Designing a minibinder against a polymerase nucleotidyl transferase domain-containing protein

The target is a polymerase nucleotidyl transferase domain-containing protein from a Verrucomicrobiota bacterium.

Target sequence: MNIDAASLREPLTNICQRFRVERIYLFGSAADGRFDSERSDLDFLVTLEEQPPGEYADNYLGLAQALEKLFGRPADLVTEGSIRNPYFRETVFGTRQLLYDRRDEKAIA

Starting binder sequence: MSERDRRILRRYGPLLREFPRVVRTVAMGRIAEKDAAAVAKRLGFASVDDFIEAARAVWRDMRAR

Co-folded model of the target and the binder:
Amino acid sequence: MNIDAASLREPLTNICQRFRVERIYLFGSAADGRFDSERSDLDFLVTLEEQPPGEYADNYLGLAQALEKLFGRPADLVTEGSIRNPYFRETVFGTRQLLYDRRDEKAIA
Amino acid sequence: MSERDRRILRRYGPLLREFPRVVRTVAMGRIAEKDAAAVAKRLGFASVDDFIEAARAVWRDMRAR
């Protein structure tokens, strides 16, 4: 599956705005070309906007469900502050591809 | 399975199975503690440590099925 397909860009942007995403990357097998488009889970590295903890939690949970529905497959949301294992860190930062950044969308407005 | 795990699954299993990918992410340590604490509070856990323990127990049970 091509995550960057033009047909998915606008729905992805709408989801990120709705759930107050600051930044989201795709990483892992989907990002490095080893992806089995019919069977692999999707891995997202996400940072949400600063917000009260209750609102944050609702948006995190809702975002996870919305991405799974949009792409039609299981989606894991990893947060940027969680990455401590050096081998996992290498995989994430070595394969990540930016999908959405709120600062870029503000420039469009 | 321990008696503690059994109590966790009985109390929190139905709730946490609504969010199976979140359970996996938390169990694997792939959510920052401050973010996990926000989710734990929203879901009614007394502490983030209780949430992480419950997520690990539920994830183990989900993998055993």

All structures and binding effects here are computed, not measured, and may be mistaken.

1. What happens when the starting binder, our first template, takes Arg21Tyr and Val39Trp together? The modelled interaction gets far weaker. Arg21 formed salt bridges with the target's Asp41 and Asp76, while Val39 rested against its Ala57. The variant cannot be placed reliably on the target, so its contacts are unknown. Either bulky ring might crowd the interface, but their effects cannot be separated.

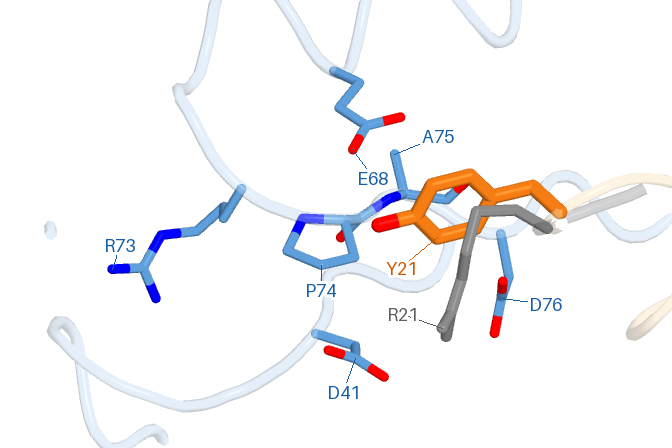
Arg21Tyr laid onto the earlier pose near target Asp41, Pro74 and Asp76, with the old side chain gray, the new one orange and target residues blue. In every panel, a dashed line is a polar contact in that particular model; the description keeps to bonds found in a majority of the models.

2. How does the binder's loop respond to Ile31Val with Ala32Asp? The pair is expected to help. Ile31 leaned on the target's Tyr60, which the shorter valine only grazes. Asp32 keeps alanine's backbone hydrogen bond to target Thr79 and its contact with Gly81, and also reaches Ser82, although binder Asp35 loses a hydrogen bond to Thr79. Aspartate may suit this small, polar patch, but neither mutation is tested alone. This variant becomes the template.

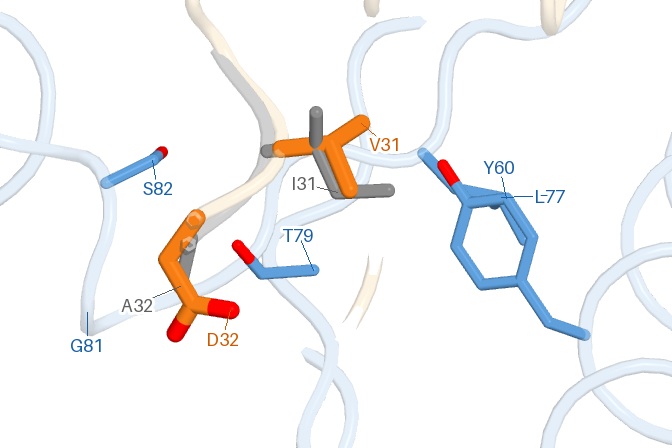
Ile31Val and Ala32Asp with target Tyr60, Thr79, Gly81 and Ser82.

3. What does reversing a charge with Arg21Glu do? It is expected to hurt badly, and the template stays. The arginine paired with the target's Asp41 and Asp76 and lay against Pro74 and Ala75. With glutamate, no dependable binding arrangement emerges. A negative side chain facing two aspartates would probably be repelled.

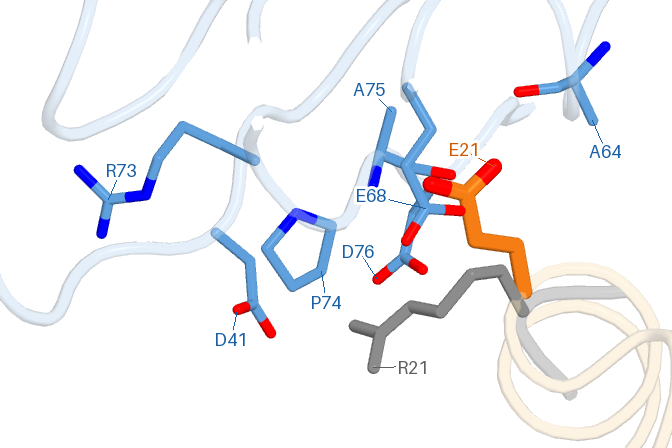
Arg21Glu laid onto the earlier pose near target Asp41, Glu68 and Asp76.

4. And what of the opposite reversal, Glu18Lys, in the binder's first helix? The modelled interaction gets stronger, and the variant becomes the template. Both side chains merely brush the target's Gln65, and the one new contact lies elsewhere, between binder Val31 and target Thr79. Positive charge might suit the acidic target surface at a distance, but the contacts offer no clear explanation.

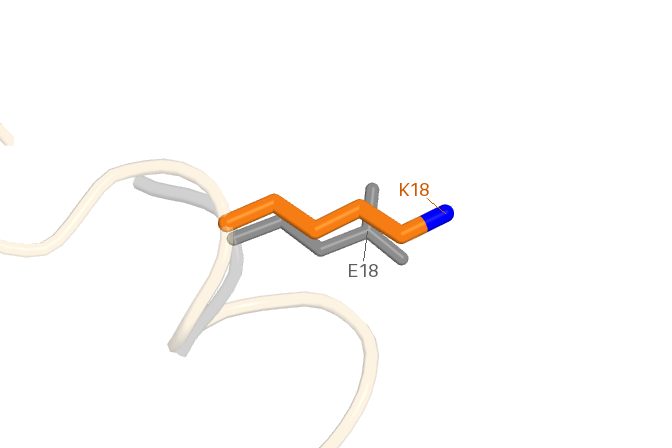
Glu18Lys, with no target residue near enough to draw.

5. What follows if Arg21Gly removes a side chain from the second helix altogether? Predicted binding improves. The arginine's salt bridges to target Asp41 and Asp76 disappear, but the backbone of Gly21 forms a hydrogen bond with target Glu68. Binder Pro20 now meets Glu68 too, and Arg24 gains a salt bridge to Asp41, while two loop contacts lapse. Glycine plausibly lets the helix settle closer as Arg24 serves the aspartates. So the trouble with glutamate was probably more than the loss of arginine. This variant is the new template.

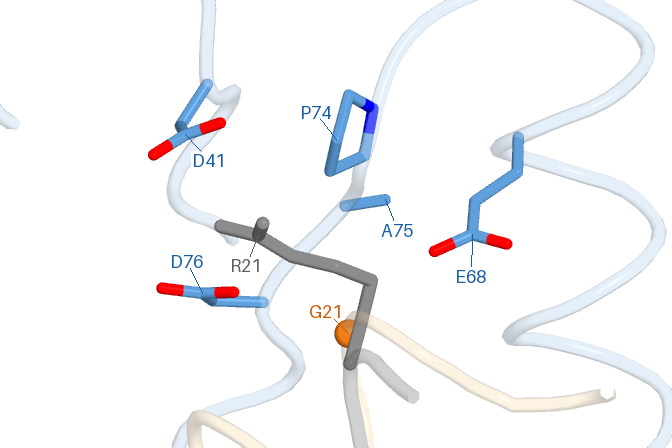
Arg21Gly with target Asp41, Glu68 and Asp76.

6. Does Lys41Glu, in the binder's third helix, make a difference? The modelled interaction is essentially unchanged, so the template stays. Neither residue holds a lasting contact with the target, which may explain why the charge matters little. Binder Arg24 loses some close contact with target Asp41, at no evident cost.

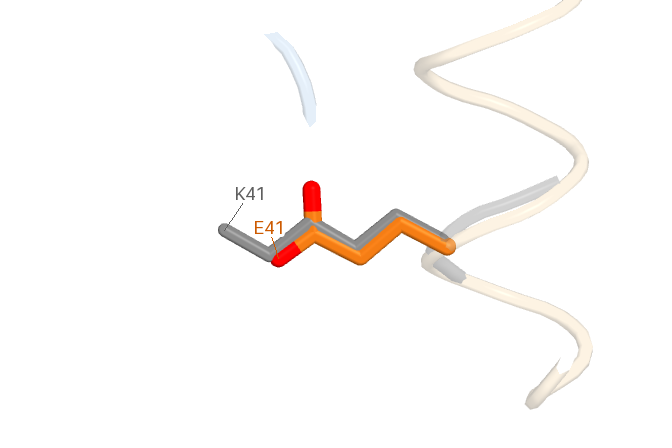
Lys41Glu, with no target residue within drawing range.

7. What about Lys34Arg, which keeps its positive charge? It is expected to have little effect and is not kept. Arginine offers more hydrogen-bond donors than lysine, but neither finds a steady partner on the target from this position.

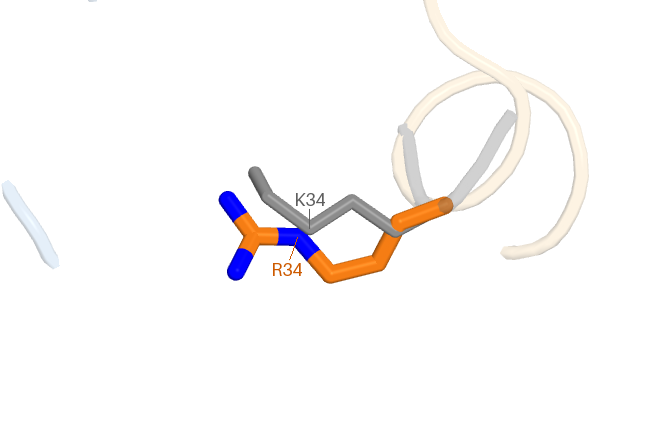
Lys34Arg, shown without target residues because none lies close enough.

8. How does Val22Thr fare in the second helix? Predicted binding stays about level, and the template keeps valine. Val22 nestles against the target's Tyr60 and Leu61, whereas threonine retains only Tyr60. Binder Thr25 also loses its hydrogen bond to the backbone of target Leu77. Threonine's similar branched shape may be enough here despite its polar hydroxyl.

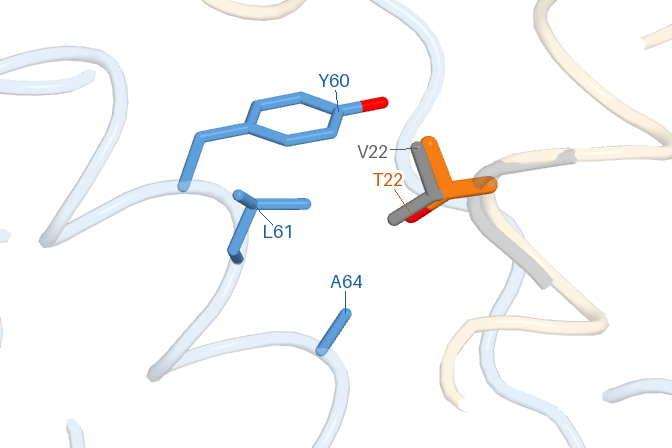
Val22Thr with target Tyr60, Leu61 and Ala64.

9. What does an aromatic ring do in the loop, as Arg30Tyr? The modelled interaction holds steady, and the mutation is left behind. Like arginine, tyrosine lies against the target's Val78 and Phe88 and uses its backbone to hydrogen-bond with Thr79 and Ser82. The position seems to depend on its backbone and some nonpolar surface, with no need for charge.

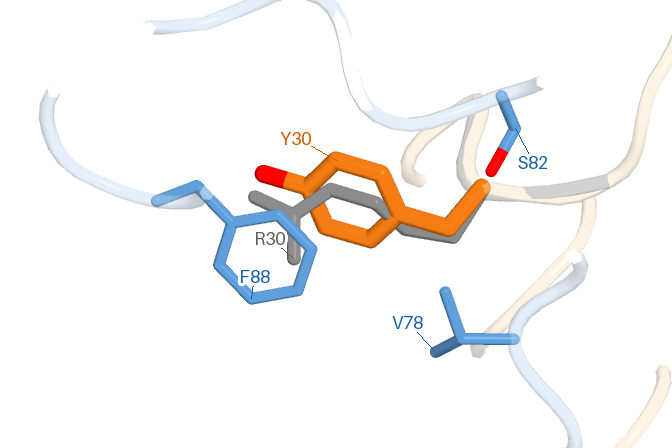
Arg30Tyr with target Val78, Ser82 and Phe88.

10. And if the tyrosine goes into the second helix, as Thr25Tyr? The modelled interaction gets much weaker, so threonine stays. Thr25 hydrogen-bonds to the backbone of target Leu77 and touches Val78. Tyrosine spreads across Asp76, Leu77 and Val78 without that bond. Binder Arg30 and Asp32 both lose their backbone hydrogen bonds to target Thr79, though Asp35 regains a bond to it. Since Val22Thr shed the Leu77 bond harmlessly, the likelier problem is that the ring pushes the loop off the target.

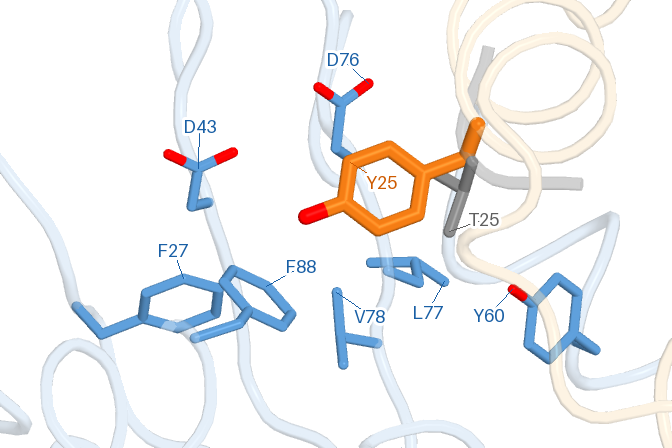
Thr25Tyr with target Asp76, Leu77 and Val78.

11. What comes of combining Phe19Tyr and Leu43Met? No real change in binding is predicted, and the template stands. Tyr19 covers the target's Leu61 and Gln65 as phenylalanine did, and Met43 touches Leu61 as leucine did. Both replacements keep a sizeable nonpolar surface, which probably preserves the fit.

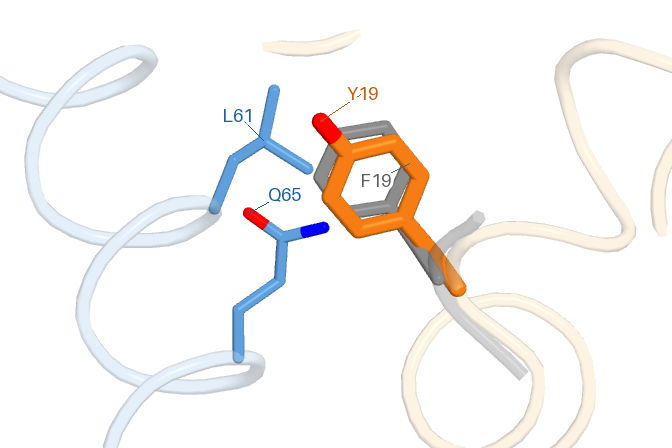
Phe19Tyr with target Leu61 and Gln65.

12. How does the third helix take Ala38Val with Arg42Asn? Together they are expected to hurt, and neither is kept. Val38 adds target Ala57 to alanine's contact with Pro53. Asn42 still touches Ala57, but makes only a hydrogen bond to target Asp58, where arginine lay alongside it in a salt bridge. Binder Asp32 also loses its bond to the backbone of target Ser82. The missing charge pair is a plausible cause, though crowding by valine cannot be excluded.

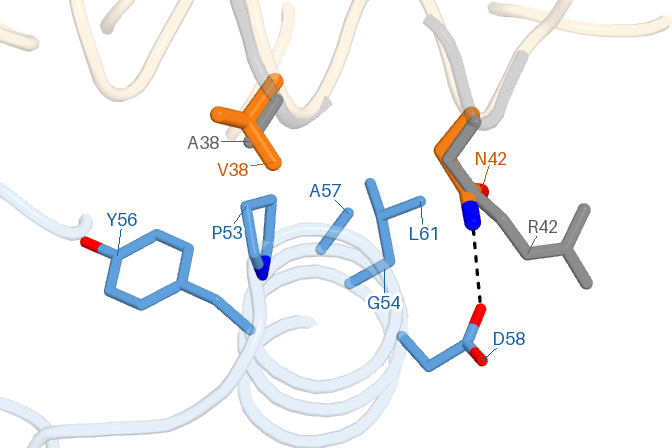
Ala38Val and Arg42Asn with target Pro53, Ala57 and Asp58.

13. What does one extra carbon do in Asp32Glu? Predicted binding is much the same, so aspartate remains. Asp32 hydrogen-bonds to the target's Thr79 and the backbone of Ser82. Glutamate keeps the backbone link to Thr79, but its side chain bonds to the backbone of Gly81 instead. This patch appears to accommodate an acid of either length.

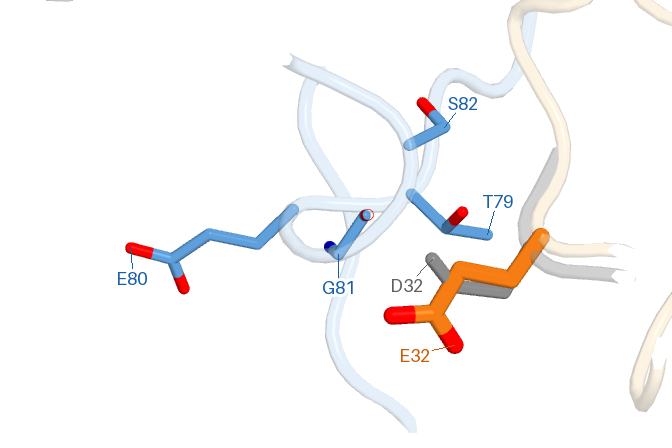
Asp32Glu with target Thr79, Gly81 and Ser82.

14. What if Lys18Tyr and Phe19Gly shift the aromatic ring back one position? The modelled interaction weakens sharply, and the template is retained. Tyr18, replacing a lysine whose backbone bonded to target Gln65, takes over phenylalanine's contacts with Leu61 and Gln65, while Gly19 only skims Glu68. Binder Pro20, Val22 and Arg24 lose close contact with target Glu68, Leu61 and Asp41, respectively. The relocated ring may pull the second helix out of place, although either mutation could be responsible.

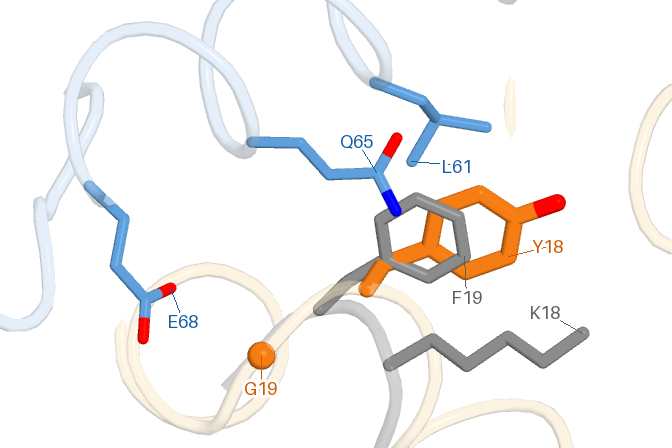
Lys18Tyr and Phe19Gly with target Leu61, Gln65 and Glu68.

15. How does a flexible chain compare with the ring, in Phe19Met? It is expected neither to help nor to hurt appreciably, and is not adopted. Methionine gives up the target's Gln65 but still reaches Leu61. Binder Arg24 and Thr25 loosen their hold on target Asp76 and Leu77. A long nonpolar side chain seems adequate here even without a ring.

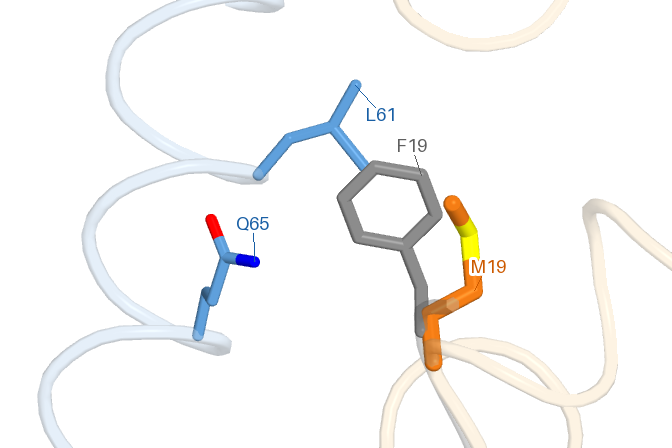
Phe19Met with target Leu61 and Gln65.

16. And how does a short, branched chain compare, in Phe19Val? The modelled interaction gets weaker, so phenylalanine stays. Valine keeps the target's Gln65 but falls short of Leu61. Phenylalanine, tyrosine and methionine all reach Leu61, while valine and glycine do not, which suggests that this is the contact position 19 needs to make.

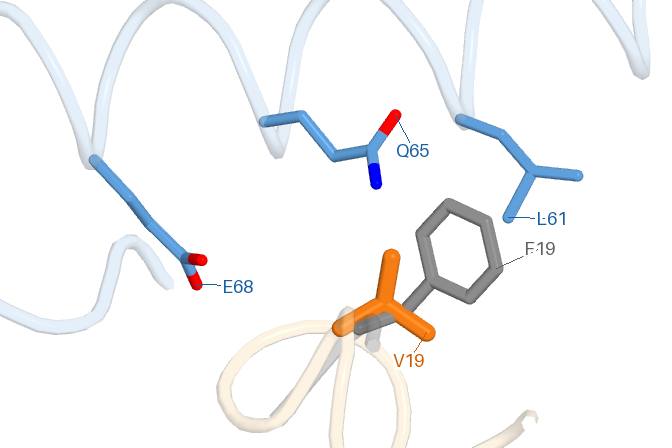
Phe19Val with target Leu61, Gln65 and Glu68.

The best design overall is variant 5, carrying Glu18Lys, Arg21Gly, Ile31Val and Ala32Asp. Its interface is modelled with confidence, and its predicted binding is far better than the starting binder's.

Final binder sequence: MSERDRRILRRYGPLLRKFPGVVRTVAMGRVDEKDAAAVAKRLGFASVDDFIEAARAVWRDMRAR

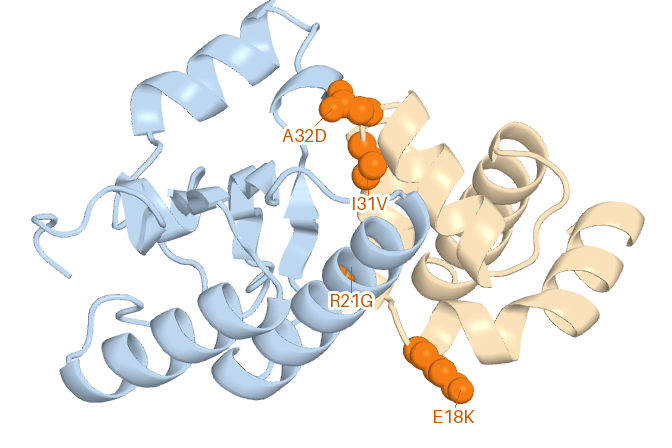
The final complex, with the target pale blue, the binder pale orange and the side chains that differ from the start as orange spheres.

The predictions favor a binder that covers the target's Leu61 with nonpolar side chains from positions 19, 22, 39 and 43, using a long one at 19. They favor glycine at binder position 21 beside target Glu68, and lysine over glutamate at 18. In the preferred design, binder Arg24 pairs with target Asp41 and Asp76, and Arg42 with Asp58, though neither arginine is tested alone. The binder's loop holds target Thr79 through the backbones of residues 30 and 32, with arginine or tyrosine at 30 and either acid at 32. The changes tried at binder positions 34 and 41 matter little. The predictions argue against negative charge at 21, a bulky ring at 25, a short side chain at 19, and the pairings of Tyr21 with Trp39 and Val38 with Asn42.